Side-chain replacements in a nanobody directed at a LysR family regulator

The target is a LysR family transcriptional regulator from Trinickia terrae, or possibly one domain of it: MTSTGCTPTVQLKIKLGPHALIGPGKIALLEAIQATGSISAASRATTMSYRKTRDLLEALNATFNAPVVMATKGGSKYGGTTLTPLGEMLVERYRDIEAASNRAAESALSDLLSSFISQASSD

The starting nanobody, numbered sequentially like the target, is: QVQLVESGGGLVQSGDSLRLSCTASGRYFYIDHFGWYRQAPGKRRELVADIIGNKKINYADSVKGRFTISRDNTKDTVYLQMNSLKPEDTAVYYCNAFDSRSWRLYWGKGTQVTVSS

In silico complex, binder last:
């Protein structure tokens, strides 16, 4: 069963400049590539089309003018793609910022949830 | 936060069947995608089968016709029916799930499947 309720969280888009947006979709894609070793497998795991996946990777590369993924040495052993050091750093720092933001927002999110629940119990 | 728990692994003979299950639990999630992956010693984790929504199913070529993935949304459970097992199917099998509300991938701890000849 899928849950229909919501847990209050802060979901981030990090803007480093006018063309430098890093959001949870791009980060989830990098994590999936790291875990699966394949862009096509990561596309399926994140429920994105292959074209969308390629577009997001190109946007990340353009943001930093550097690659976020690289071919695995040894060629086609796994169809092989992995993260570059830049790609790894982006995932790590994004998730660090996300966690810190949610910790900092905990009390305020609790207040917002209480107001939402009160409103939801009205007819 | 979602937790995935796999079950159903074990030691079997070539030609036998096994059914794996994986149940998602937690609060306030919506699973778009379940997948089964496997990792044999010295190899990378590879996709075995996945299901997006209730109908978009994909199988690795090596298991097509022998394995069947299905899900039961009332139990937040995905299954992998594995028929005609071969020694080459020996691996740790991991379930994964994509929660579209949090944009997070979750992985189970894995369940060992060993097929002796």
């Amino acid at each position: 069963m899928t849950s229909t309720g919501c847990t209050p969280t802060v979901q981030l888009k990090i803007k480093l400049g006018p063309h430098a947006l890093i959001g949870p979709g791009k980060i989830a894609l990098l994590e999936a590539i790291q875990a699966t070793g394949s862009i096509s497998a990561a596309s399926r795991a994140t429920t994105m089309s292959y074209r969308k996946t390629r577009d997001l990777l190109e946007a990340l590369n353009a943001t930093f003018n550097a690659p976020v993924v690289m071919a695995t040495k040894g060629g086609s052993k796994y169809g092989g793609t992995t993260l570059t050091p830049l790609g790894e750093m982006l995932v790590e720092r994004y998730r660090d910022i996300e966690a810190a933001s949610n910790r900092a927002a905990e009390s305020a999110l609790s207040d917002l949830l209480s107001s939402f629940i009160s409103q939801a119990s009205s007819d | 936060q979602v937790q995935l728990v796999e079950s159903g692994g074990g030691l079997v003979q070539s030609g036998d069947s096994l059914r794996l299950s994986c149940t998602a639990s937690g609060r306030y999630f919506y699973i778009d995608h379940f997948g089964w992956y496997r990792q044999a010693p010295g190899k990378r984790r590879e996709l075995v089968a996945d299901i997006i929504g209730n109908k978009k199913i994909n199988y690795a070529d090596s298991v097509k016709g022998r394995f069947t993935i299905s899900r039961d949304n009332t139990k937040d459970t995905v299954y992998l029916q594995m028929n005609s097992l071969k020694p080459e199917d020996t691996a740790v099998y991991y379930c994964n799930a994509f929660d579209s509300r949090s944009w997070r991938l979750y992985w189970g701890k894995g369940t060992q499947v060993t097929v002796s000849s």

All structures and all effects of sequence changes described here are inferred from computation rather than measured.

The first mutant carries N96D and F98Y in CDR3, where N96 grazes target A45 and F98 rests against target T46. Versus the starting design, it is probably the weaker binder, and is set aside. The model cannot place it reliably. An added carboxylate or hydroxyl may be costly to bury here.

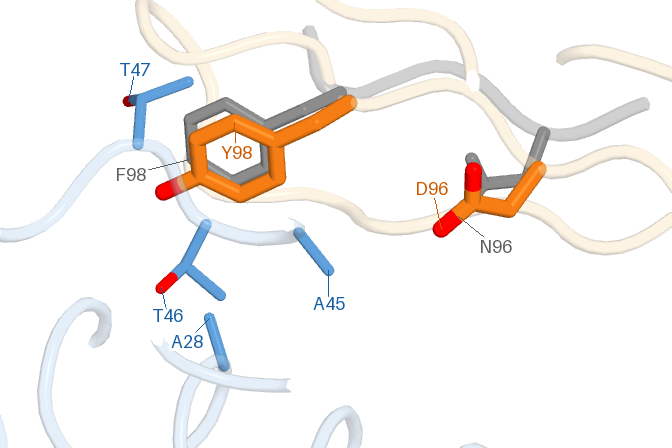
F98Y and N96D near target A28, A45, T46 and T47, with old side chains gray, new ones orange and target residues blue. Here and below, any dashes link polar atoms that lie close in one sampled model; the text goes by what most predictions agree on, which may be fewer bonds.

The second mutant combines R27F in CDR1, where the arginine brushes target T7, with L105F in CDR3, where the leucine meets target A32. The pair is a large predicted gain for binding and becomes the working design. The pose shifts, F27 lies against target C6, and F105 spreads across target A28, E31, A32, A45 and T46. A broad ring plausibly covers this alanine-rich helical surface better than leucine, although either replacement may contribute.

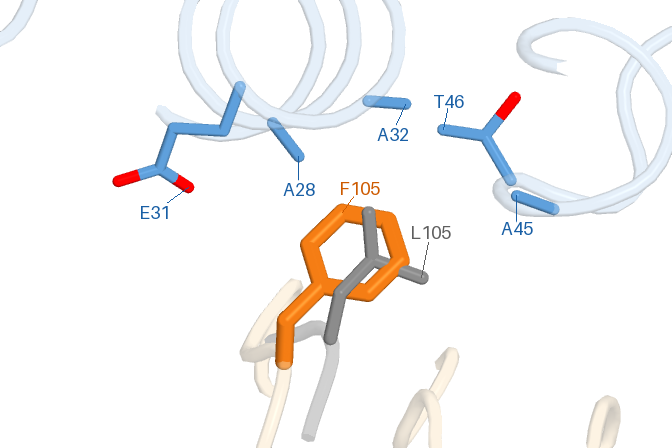
L105F with target A28, E31, A32, A45 and T46.

S100N alters a CDR3 serine that skims target T47, and F105Y adds a hydroxyl to the newly placed ring. Introducing them sharply lowers the predicted affinity, and neither is kept. No dependable pose emerges. The hydroxyl may suit the largely nonpolar patch poorly, but the asparagine could also be responsible.

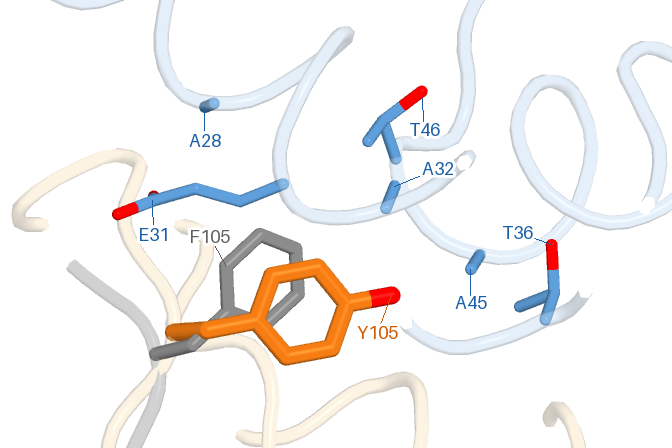
F105Y with target A28, E31, A32, T36, A45 and T46.

H33N replaces a CDR1 histidine lying against target R44 and A45, while R101F replaces a CDR3 arginine at the fringe of target Q11. Against the working design, they are predicted to leave a poorer binder, and are dropped. N33 hydrogen-bonds to target T47 and the A45 backbone, and the F101 backbone to target Q11. However, binder F27, D32 and F98 lose contact with target C6, T47 and A28, respectively, which may outweigh the new bonds.

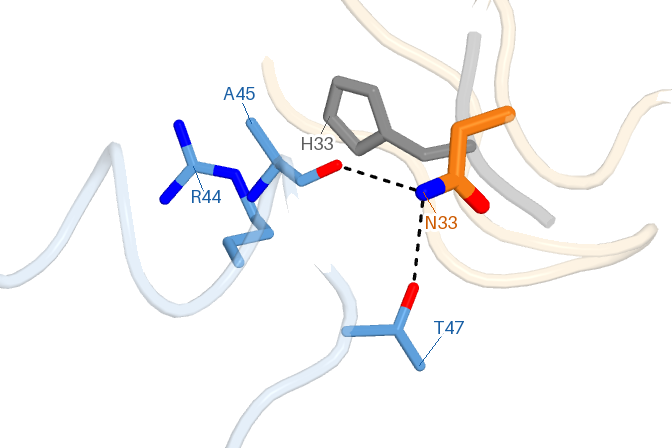
H33N with target R44, A45 and T47.

The next mutant pairs I57T, at a CDR2 position without lasting target contact, with W103K in CDR3. W103 covers target P24, G25, A28 and M48, and its backbone bonds to target R95. The variant is predicted to be a stronger binder and becomes the working design. T57 still makes no steady contact and K103 retains only target P24, while binder N58 gains a hydrogen bond to target R44. The tryptophan appears dispensable, but the contacts do not readily explain the gain.

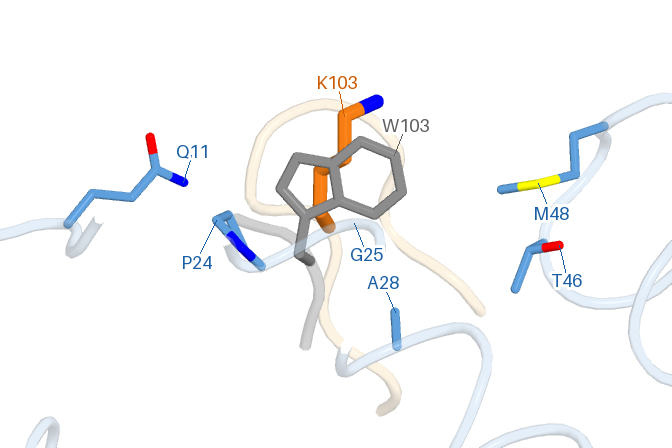
W103K with target Q11, P24, G25, A28, T46 and M48.

N58R replaces that CDR2 asparagine, which also leans on target R44, and F98W enlarges the ring touching target A28 and T46. In short, binding is likely much worse, and the mutant is discarded. Its placement is uncertain. Arginine would bring like charge toward target R44, and tryptophan may be too bulky for its site.

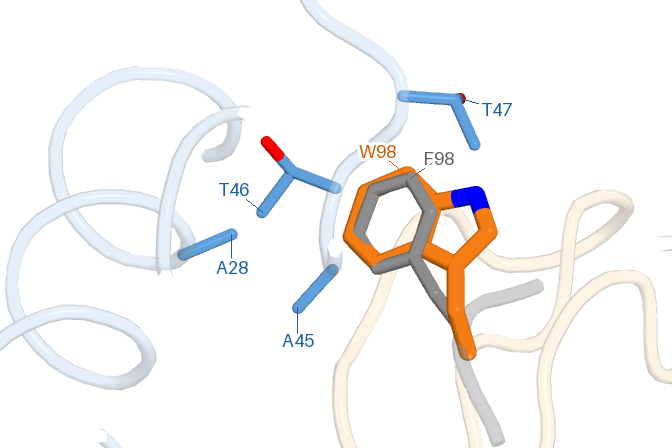
F98W with target A28, A45, T46 and T47.

I52T and N58L change CDR2 residues that both contact target R44. Versus the working design, this is probably a far weaker binder, and it is not retained. The model finds no convincing arrangement. Threonine offers less nonpolar surface than isoleucine, and leucine cannot form the asparagine's hydrogen bond; either might matter.

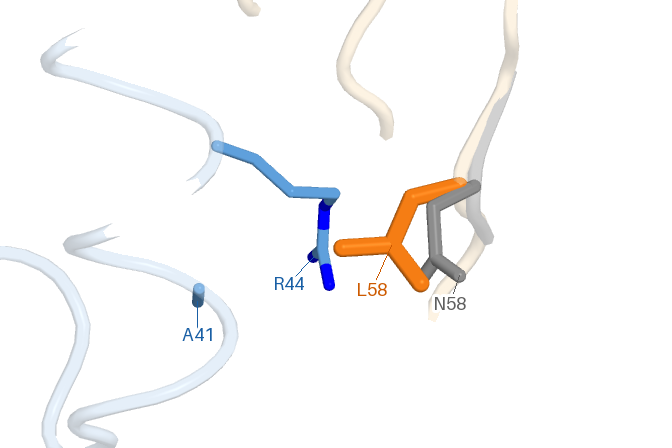
N58L, overlaid on the working design's pose, with target A41 and R44.

D32T changes a CDR1 residue resting on target T47. It comes with R101F, again at the edge of target Q11, and S102Y, at a serine whose backbone bonds to that glutamine. The combination is a predicted gain for binding and is carried forward. T32 and F101 make only glancing contacts, but Y102 lies against target T9 and hydrogen-bonds to the T7 backbone. Tyrosine's reach along this N-terminal loop is a plausible cause, though not an isolated one. R101F has now accompanied both a loss and a gain.

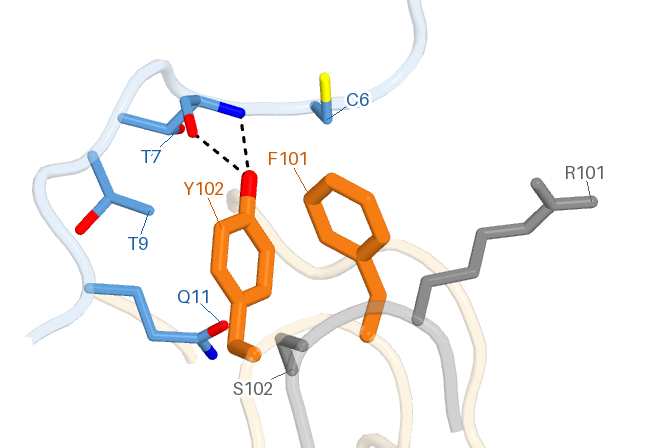
S102Y and R101F with target C6, T7, T9 and Q11.

D50Q in CDR2 and R104Y in CDR3 replace residues that form salt bridges with target R44 and E98, respectively; R104 also lies near the like-charged target R95. Introducing both greatly lowers the predicted affinity, so the working design stands. No trustworthy complex is obtained. Neutral side chains cannot sustain these ion pairs, at least one of which is probably important.

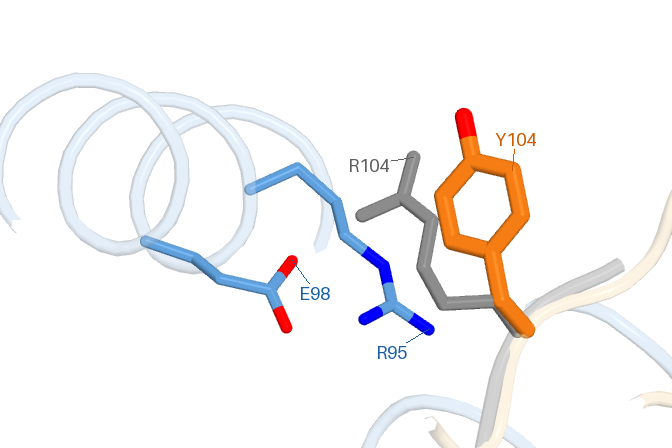
R104Y with target R95 and E98.

The following mutant carries N58E, Y102Q and K103F. Beforehand, N58 bonds to target R44, Y102 engages target T7 and T9, and K103 touches target P24. These replacements are predicted to leave binding essentially unchanged and are not adopted. E58 contacts target R44 without a salt bridge, Q102 hydrogen-bonds to target T9 and, through its backbone, Q11, and F103 covers target P24, G25 and A28. These positions seem to tolerate some variety, unless gains and losses cancel.

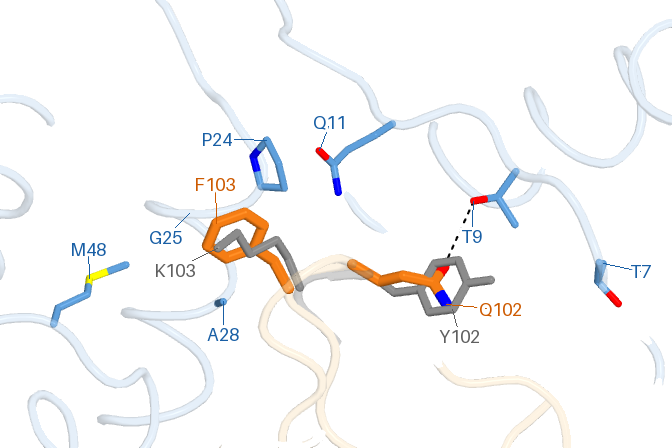
K103F and Y102Q with target T7, T9, Q11, P24, G25, A28 and M48.

F27L, I52D and F98G come next. F27 now only grazes target T7, I52 rests against target R44, and F98 meets target A28 and T46. The variant is expected to be a much weaker binder and is abandoned. It cannot be docked with any certainty. Each replacement removes hydrophobic surface, and an acid near target R44 apparently does not compensate.

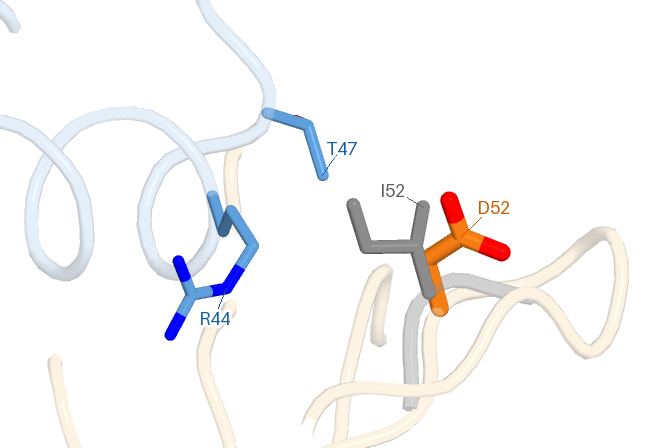
I52D, overlaid on the working design's pose, with target R44 and T47.

F29S removes a CDR1 ring lying against target C6, and F101G removes one that lightly contacts target Q11. The likely result is much worse binding, and both rings are retained. S29 has no stable contact, although binder Y28 now reaches target C6. G101 bonds to target Q11 through its backbone, while binder N58 loses its hydrogen bond to target R44. The rings may support the binder's loops as well as touch the target, and glycine adds flexibility.

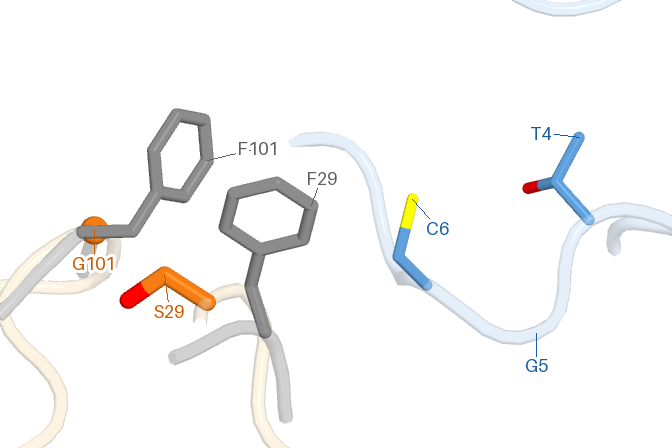
F101G and F29S with target T4, G5 and C6.

In CDR2, K56D changes a lysine with no persistent target contact, and N58G removes the side chain bonded to target R44. Versus the working design, this is probably the stronger binder, and takes its place. D56 forms a salt bridge and a backbone hydrogen bond with target R44, which G58 merely brushes. Binder T32 and I52 gain contact with target T47, T32 also by a hydrogen bond. The charge reversal plausibly suits the arginine, and glycine may make room.

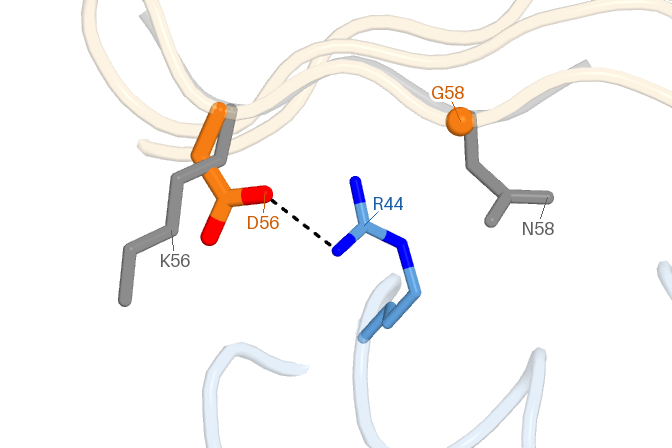
N58G and K56D with target R44.

F27R, G58Y and K103D follow. F27 here lies along target G5 and C6, G58 skirts target R44, and K103 touches target P24 while its backbone bonds to target R95. Together they are a large predicted loss for binding and are rejected. With no reliable pose, the cause is unclear. Losing the ring at 27, crowding at 58 and placing charge on a short side chain at 103 are all candidates.

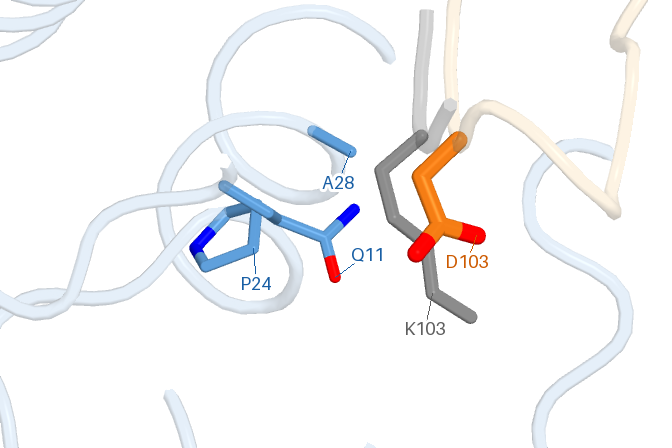
K103D, overlaid on the working design's pose, with target Q11, P24 and A28.

F101L and F105L exchange CDR3 rings for leucines. F101 now contacts target C6 and bonds through its backbone to Q11, while F105 spans target E31, A32, A45 and T46. Introducing the pair lowers the predicted affinity, and the phenylalanines stay. L101 only grazes target Q11, L105 keeps just target E31 and A32, and binder Y102 loses its bond to target T7. Leucine seems too small to bridge the neighboring helices from position 105, consistent with the second mutant.

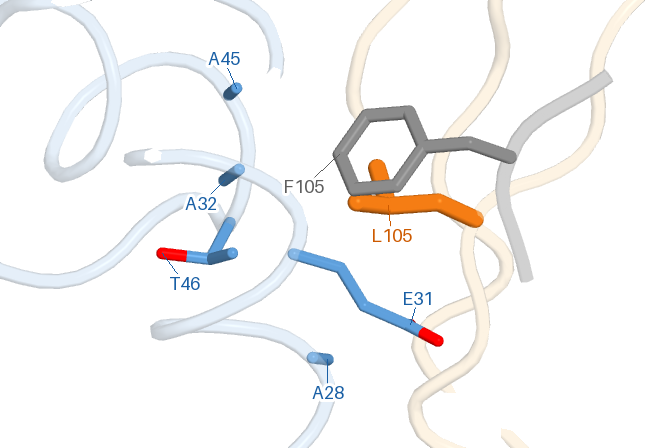
F105L with target A28, E31, A32, A45 and T46.

F27M replaces the ring beside target G5 and C6, and D50F replaces an aspartate paired with target R44. They are predicted to leave a far poorer binder and are not kept. M27 holds only target G5, F50 meets target A41 instead of R44, and binder T32 and I52 lose target T47. The missing salt bridge is a likely contributor, as it may be with D50Q.

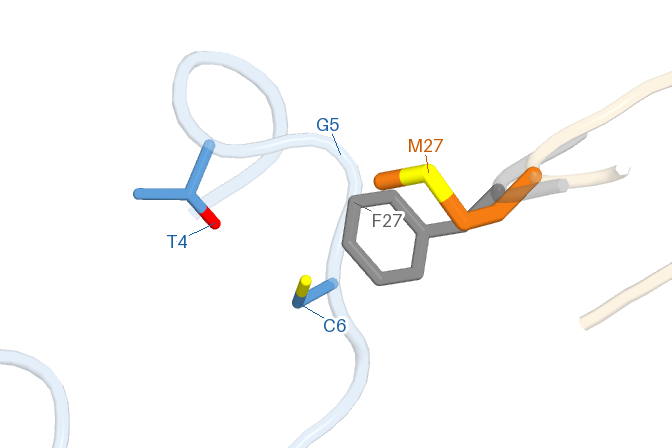
F27M with target T4, G5 and C6.

R104N removes the arginine that pairs with target E98 and lies against target R95, while F105Y again alters the ring spanning target E31, A32, A45 and T46. This variant is predicted to be a much weaker binder and is set aside. N104 scarcely reaches target R95 and forms no salt bridge, and Y105 contacts target A28, E31 and A32 but loses A45 and T46. Both the lost charge and the added hydroxyl may contribute.

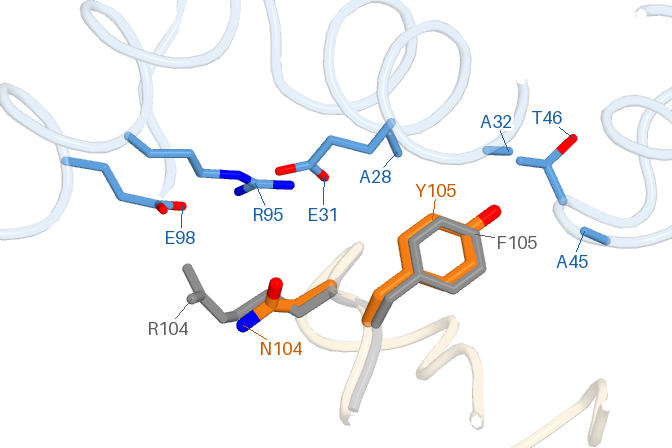
F105Y and R104N with target A28, E31, A32, A45, T46, R95 and E98.

The best design overall carries R27F, D32T, K56D, I57T, N58G, R101F, S102Y, W103K and L105F. It has a confidently modelled interface and is predicted to bind far better than the starting nanobody: QVQLVESGGGLVQSGDSLRLSCTASGFYFYITHFGWYRQAPGKRRELVADIIGNKDTGYADSVKGRFTISRDNTKDTVYLQMNSLKPEDTAVYYCNAFDSFYKRFYWGKGTQVTVSS

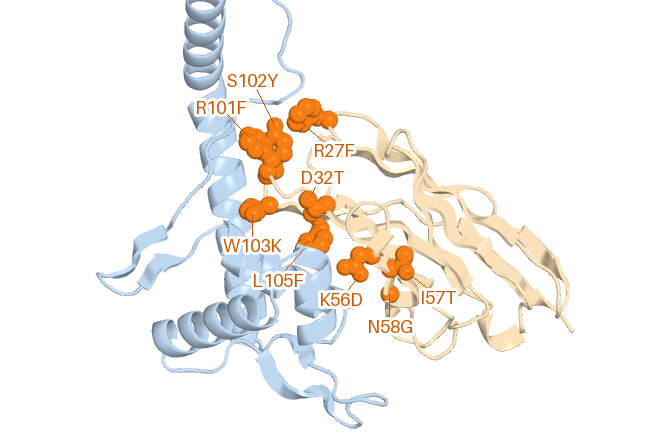
The final complex, with the target pale blue, the binder pale orange and side chains that differ from the start as orange spheres.

Because every mutant combines replacements, the preferences at single positions remain inferences. The predictions favor phenylalanine at binder positions 98 and 105, covering the helical surface formed by target A28, E31, A32, A45 and T46, with framework Y37 and W107 alongside at target A35. They favor aspartates at 50 and 56 around target R44, supported by H33 and I52, with T32 bonded to target T47 and arginine at 104 paired with target E98. Aromatic residues at 27, 29, 101 and 102 suit the target's N-terminal loop, although glutamine may serve at 102. Position 103 appears to accept lysine or a ring, and position 58 glycine, asparagine or glutamate. The predictions argue against neutralizing D50 or R104, replacing F98 or F105, stripping the rings beside the N-terminal loop, making position 52 polar, and placing arginine or a large hydrophobic side chain at 58.